# Fitting a minibinder to ribonuclease P protein Rpp30

The surface this binder covers on Rpp30, a ribonuclease P protein from Sulfolobaceae, is formed by several helices and neighbouring loops, where hydrophobic side chains lie among lysine, arginine and small polar residues. The 92-residue minibinder meets it mainly with its second and third helices.

Target sequence: MLIETCILNSALFNYLKKVGYDYFLSEDHLMGHRRISIEAKNSKSIVNFLKSNPKSLVFVKPLSVDALKYSIIDDKISGVILSIENIHIFKKTMLNLIREYEKPVEIQLRHLNSFVLRKFIIWSYKWISVPLISSCASSLGEIWPPLSKINLLVIHGADEEEAIDWIYFSPQRLISKYEHS

Starting binder sequence: GLTRGEQDGKVAELLKELRAALKDAIALLKDPDASDASIAAAVARFLQKFDNLLDFEDDNDYDDDDVFNEIIDIFDDLDKYLNPFYRRYARR

All structures and binding changes here are computed from predicted interfaces rather than measured. Each round mutates the best design so far and is compared with it.

## Round 1: D79L

Q: How does D79L compare with the starting design on predicted binding?

A: Far behind it. On binder helix 3, D79 hydrogen-bonds to both the backbone and side chain of target S114. Leucine cannot form these bonds and only grazes target L112 and S114. Binder Y86 also loses its hold on target I155 and H156, suggesting that the aspartate helps position the whole helix. D79 stays.

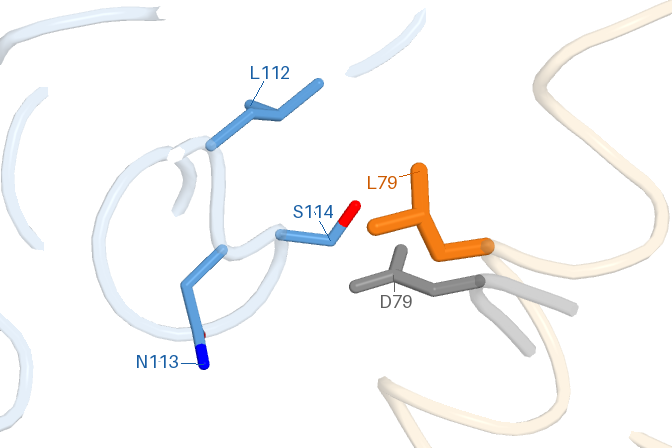
D79L beside target L112, N113 and S114, with the old side chain gray, the new one orange and target residues blue. Throughout, dashed lines are the polar contacts of just the one model drawn; the description keeps to bonds found in a majority of the models.

## Round 2: F75L

Q: Up, down or flat: where does modelled binding go after F75L?

A: Sharply down. F75, on binder helix 3, rests against target S114 and F115. With leucine, the binder cannot be placed reliably, so the new contacts are unknown. The broad aromatic ring probably supplies packing that the smaller side chain cannot. F75 is kept.

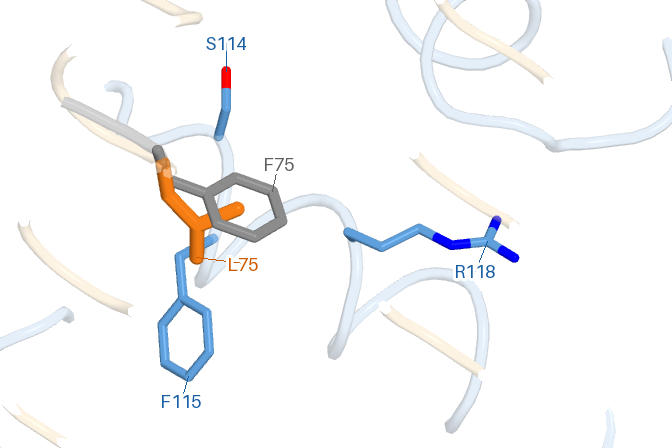
The F75L variant laid onto the earlier design's pose, near target S114, F115 and R118.

## Round 3: L47Q

Q: How does L47Q look for binding?

A: Very poor; predicted binding deteriorates greatly. L47, on binder helix 2, lies against target R118 and H156, while the glutamine variant has no trustworthy bound arrangement. Although both target residues are polar, arginine's carbon chain and histidine's ring face may suit a hydrophobic neighbour better than an amide. L47 remains.

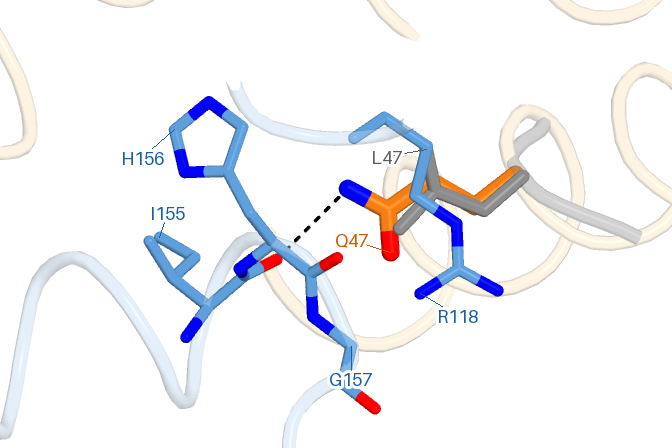
L47Q with target R118, I155, H156 and G157.

## Round 4: D51N

Q: How does D51N stack up against the best design so far?

A: Far behind in predicted binding. D51, on binder helix 2, forms a salt bridge with target R118. Asparagine has nearly the same shape and still hydrogen-bonds to that arginine, but it is neutral. The negative charge therefore seems to be what matters, and D51 is retained.

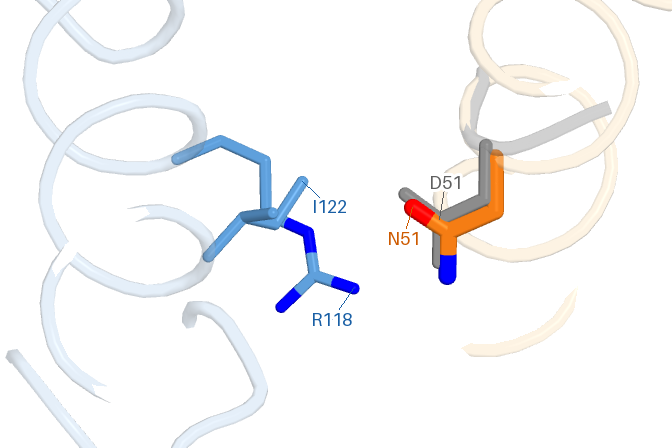
D51N next to target R118 and I122.

## Round 5: R91F

Q: Is computed binding up, down or flat after R91F?

A: Up. Binder R91, at the end of helix 3, has no stable partner on the target. Phenylalanine settles against target W144, P145 and S148, and the backbone of binder A90 gains a hydrogen bond to target N151. Tryptophan and proline offer good surfaces for an aromatic ring, which plausibly explains the gain. R91F is carried forward.

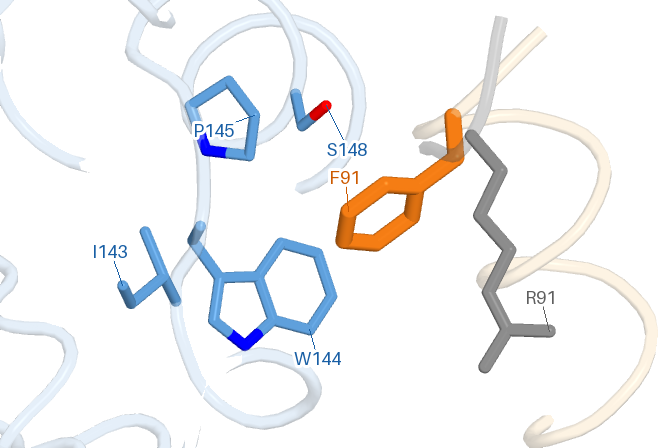
R91F alongside target I143, W144, P145 and S148.

## Round 6: A90K

Q: What is the outlook for binding with A90K?

A: Unremarkable, with predicted binding about the same. A90, on binder helix 3, touches target W144 and S148. Lysine adds hydrogen bonds to the backbone of target G141 and I143, but the bond to target N151 disappears. Binder F91 also slips off target W144 and S148, and binder Y89 off target I155. Gains and losses may cancel, and A90 stays.

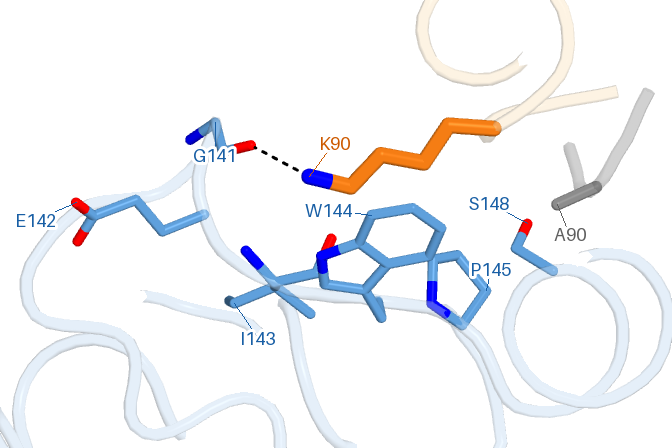
A90K, with the old binder laid onto the new pose, near target G141 through P145 and S148.

## Round 7: I71V

Q: Where does I71V stand against the best design so far on modelled binding?

A: Roughly level. Isoleucine and valine both reach target F115 from binder helix 3, so the extra carbon appears dispensable. The mutation is not adopted.

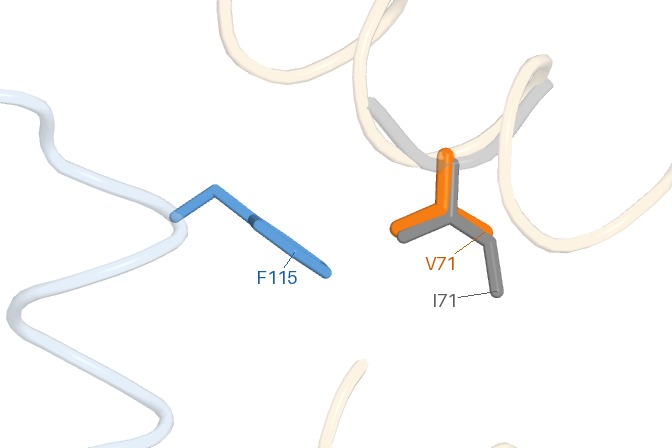
I71V beside target F115.

## Round 8: Y89H

Q: Does predicted binding rise, fall or stay flat with Y89H?

A: It stays about flat. Y89, on binder helix 3, leans on target N151 and I155, whereas histidine makes no lasting contact. Binder A90 also loses its bond to target N151, and binder F91 its contact with target S148. The contacts do not explain why these losses cost so little. Y89 remains.

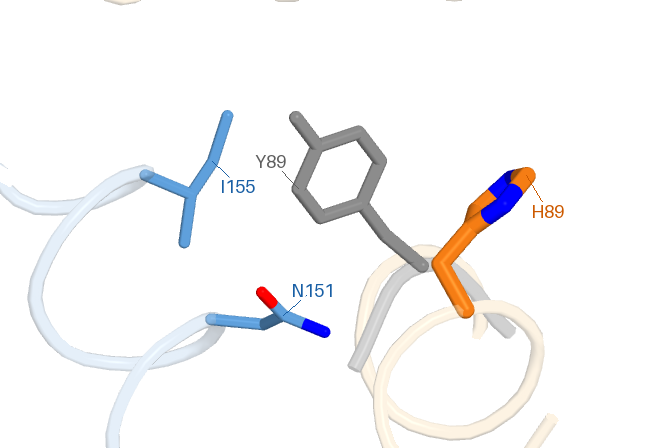
Y89H near target N151 and I155.

## Round 9: Y89M

Q: How does Y89M look for binding?

A: Unremarkable, with little change expected. Methionine only brushes target N151 and gives up the tyrosine's contact with target I155. Together with the histidine result, this suggests that binder position 89 contributes little. The tyrosine is left in place.

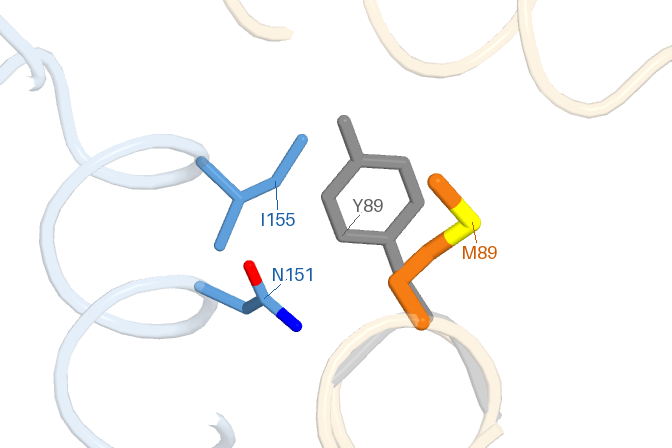
Y89M with target N151 and I155.

## Round 10: I72M

Q: How does I72M measure up to the best design so far?

A: Behind it in computed binding. On binder helix 3, both side chains contact target I84 and F115, so the partners alone do not explain the drop. Perhaps compact, branched isoleucine fits better than long, flexible methionine. I72 is kept.

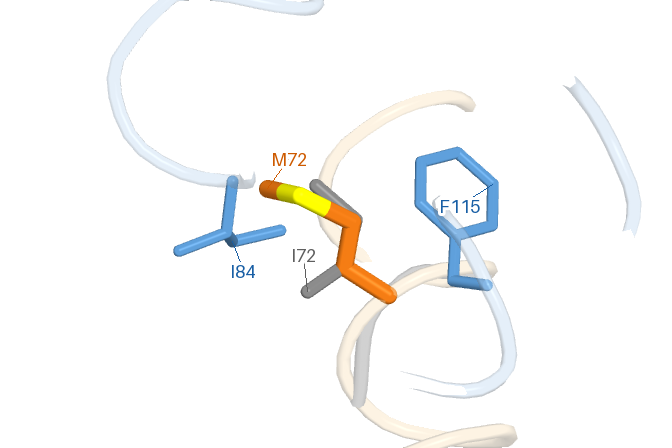
I72M next to target I84 and F115.

## Round 11: L54M

Q: Up, down or flat: what is predicted for binding after L54M?

A: Flat. L54, on binder helix 2, only skims target K119 and I122 in the current design. Methionine sits more fully against that lysine, and binder F50 gains contact with target I122, yet the added packing brings no clear benefit. L54 stays.

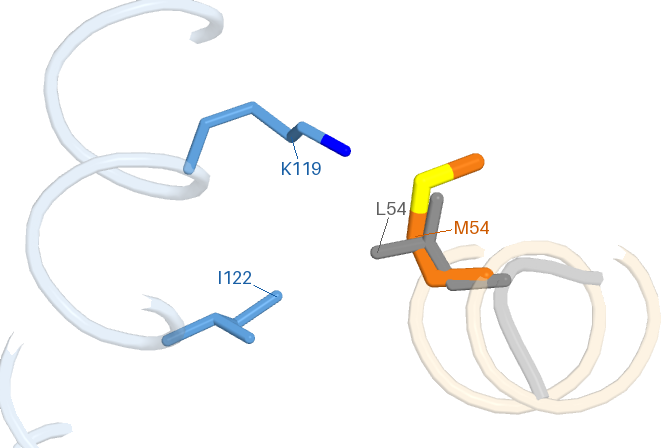
L54M beside target K119 and I122.

## Round 12: I72V

Q: What are the prospects for binding with I72V?

A: Unremarkable; modelled binding holds about steady. Valine preserves the contacts with target I84 and F115, although binder F68 loses touch with target H88. Valine shares isoleucine's branching at the beta carbon and methionine does not, so shape may matter more here than length. I72 remains.

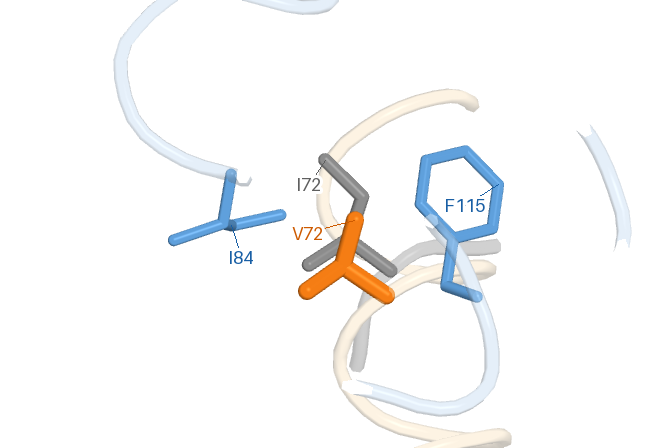
I72V with target I84 and F115.

## Round 13: R87V

Q: How does R87V compare with the best design so far on predicted binding?

A: Roughly level. R87, on binder helix 3, makes only glancing contact with target G141 and W144, and valine finds no consistent partner. Apparently little is lost or gained, and R87 is retained.

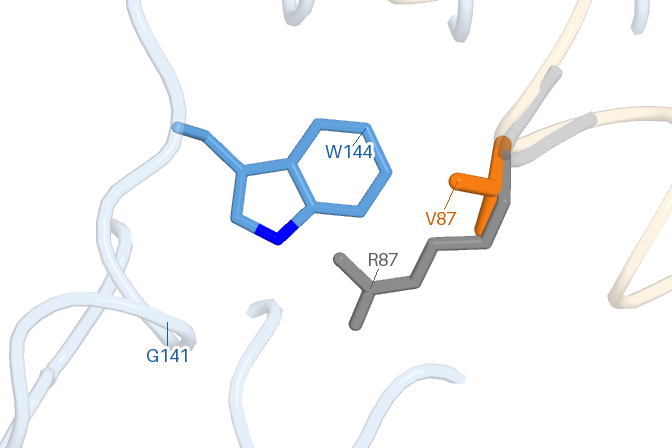
R87V near target G141 and W144.

## Round 14: A40L

Q: Does computed binding move up, move down or stay flat after A40L?

A: Up. A40, on binder helix 2, scarcely reaches target I155, while the longer leucine rests against it. This hydrophobic pairing seems to outweigh the accompanying losses: binder F85 leaves target I155, and binder A90 loses its backbone bond to target N151. A40L is carried forward, giving A40L+R91F.

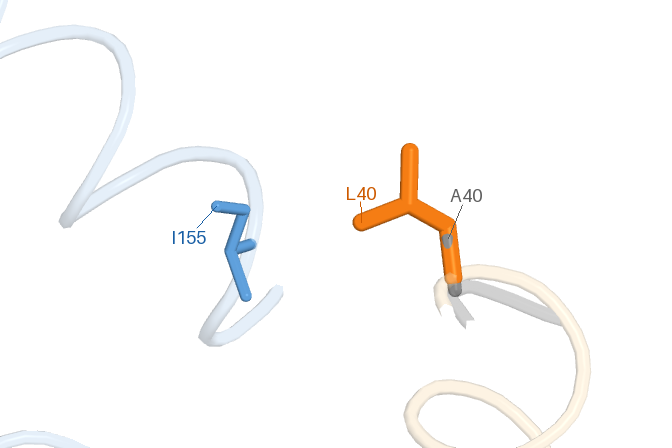
A40L alongside target I155.

## Round 15: D63A

Q: How does D63A look for binding?

A: Unremarkable, with predicted binding essentially unchanged. Alanine removes the salt bridge between D63, in a binder loop, and target K91. Binder F68 loses contact with target H88, while binder A90 regains its bond to target N151. A salt bridge from a loop may be worth little if it is mobile or exposed to water. D63 stays.

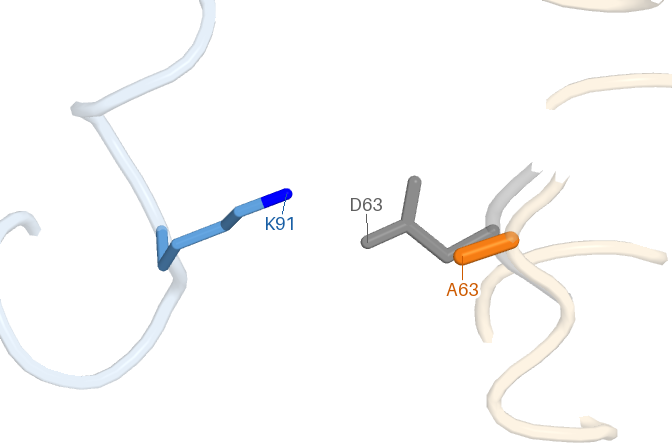
D63A beside target K91.

## Round 16: Y86I

Q: How does Y86I stack up against the best design so far?

A: Ahead of it in predicted binding. Y86, on binder helix 3, contacts target L152, I155 and H156 and hydrogen-bonds to the histidine. Isoleucine keeps target L152 and trades the others for target W144, while binder A90 recovers its backbone bond to target N151. The smaller hydrophobic side chain may let this end of the helix seat better. Y86I is carried forward.

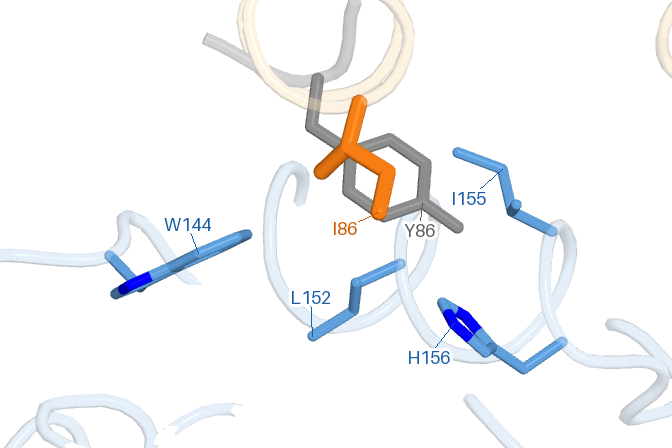
Y86I among target W144, L152, I155 and H156.

## A40L+Y86I+R91F

The best design overall is A40L+Y86I+R91F. It is predicted to bind far better than the start, and its interface is modelled with confidence.

Final binder sequence: GLTRGEQDGKVAELLKELRAALKDAIALLKDPDASDASILAAVARFLQKFDNLLDFEDDNDYDDDDVFNEIIDIFDDLDKYLNPFIRRYAFR

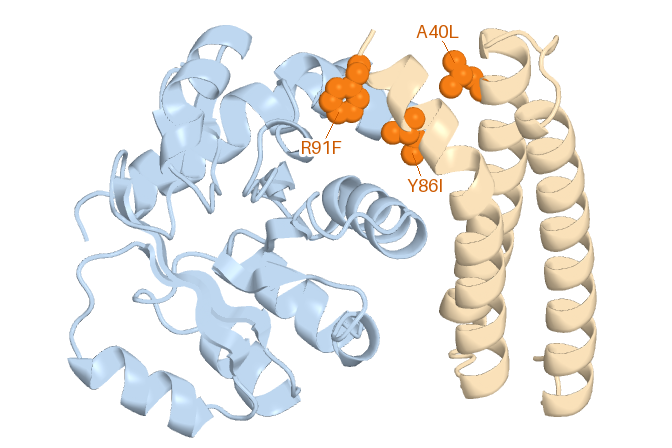
The whole final complex, with the target pale blue, the binder pale orange and the side chains of A40L+Y86I+R91F as orange spheres.

## What Rpp30 wants from a binder

The predictions favor a binder anchored around target S114, F115 and R118. On the binder, that means hydrophobic L47, negatively charged D51, aromatic F75 and the hydrogen-bond acceptor D79. A polar amide at 47, a neutral one at 51, or leucine at 75 or 79 each carries a large predicted cost. At binder position 72, isoleucine or valine is favored over methionine.

The computed gains come from hydrophobic side chains facing the target's W144, P145, L152 and I155: phenylalanine at binder position 91, isoleucine at 86 and leucine at 40, although that leucine is not among the final model's steady contacts. Binder positions 54, 63, 71, 87, 89 and 90 tolerate the mutations tried without improving. Extra contacts alone are thus a poor guide: the predictions favor preserving the anchors while fitting nonpolar side chains to this neighbouring hydrophobic patch.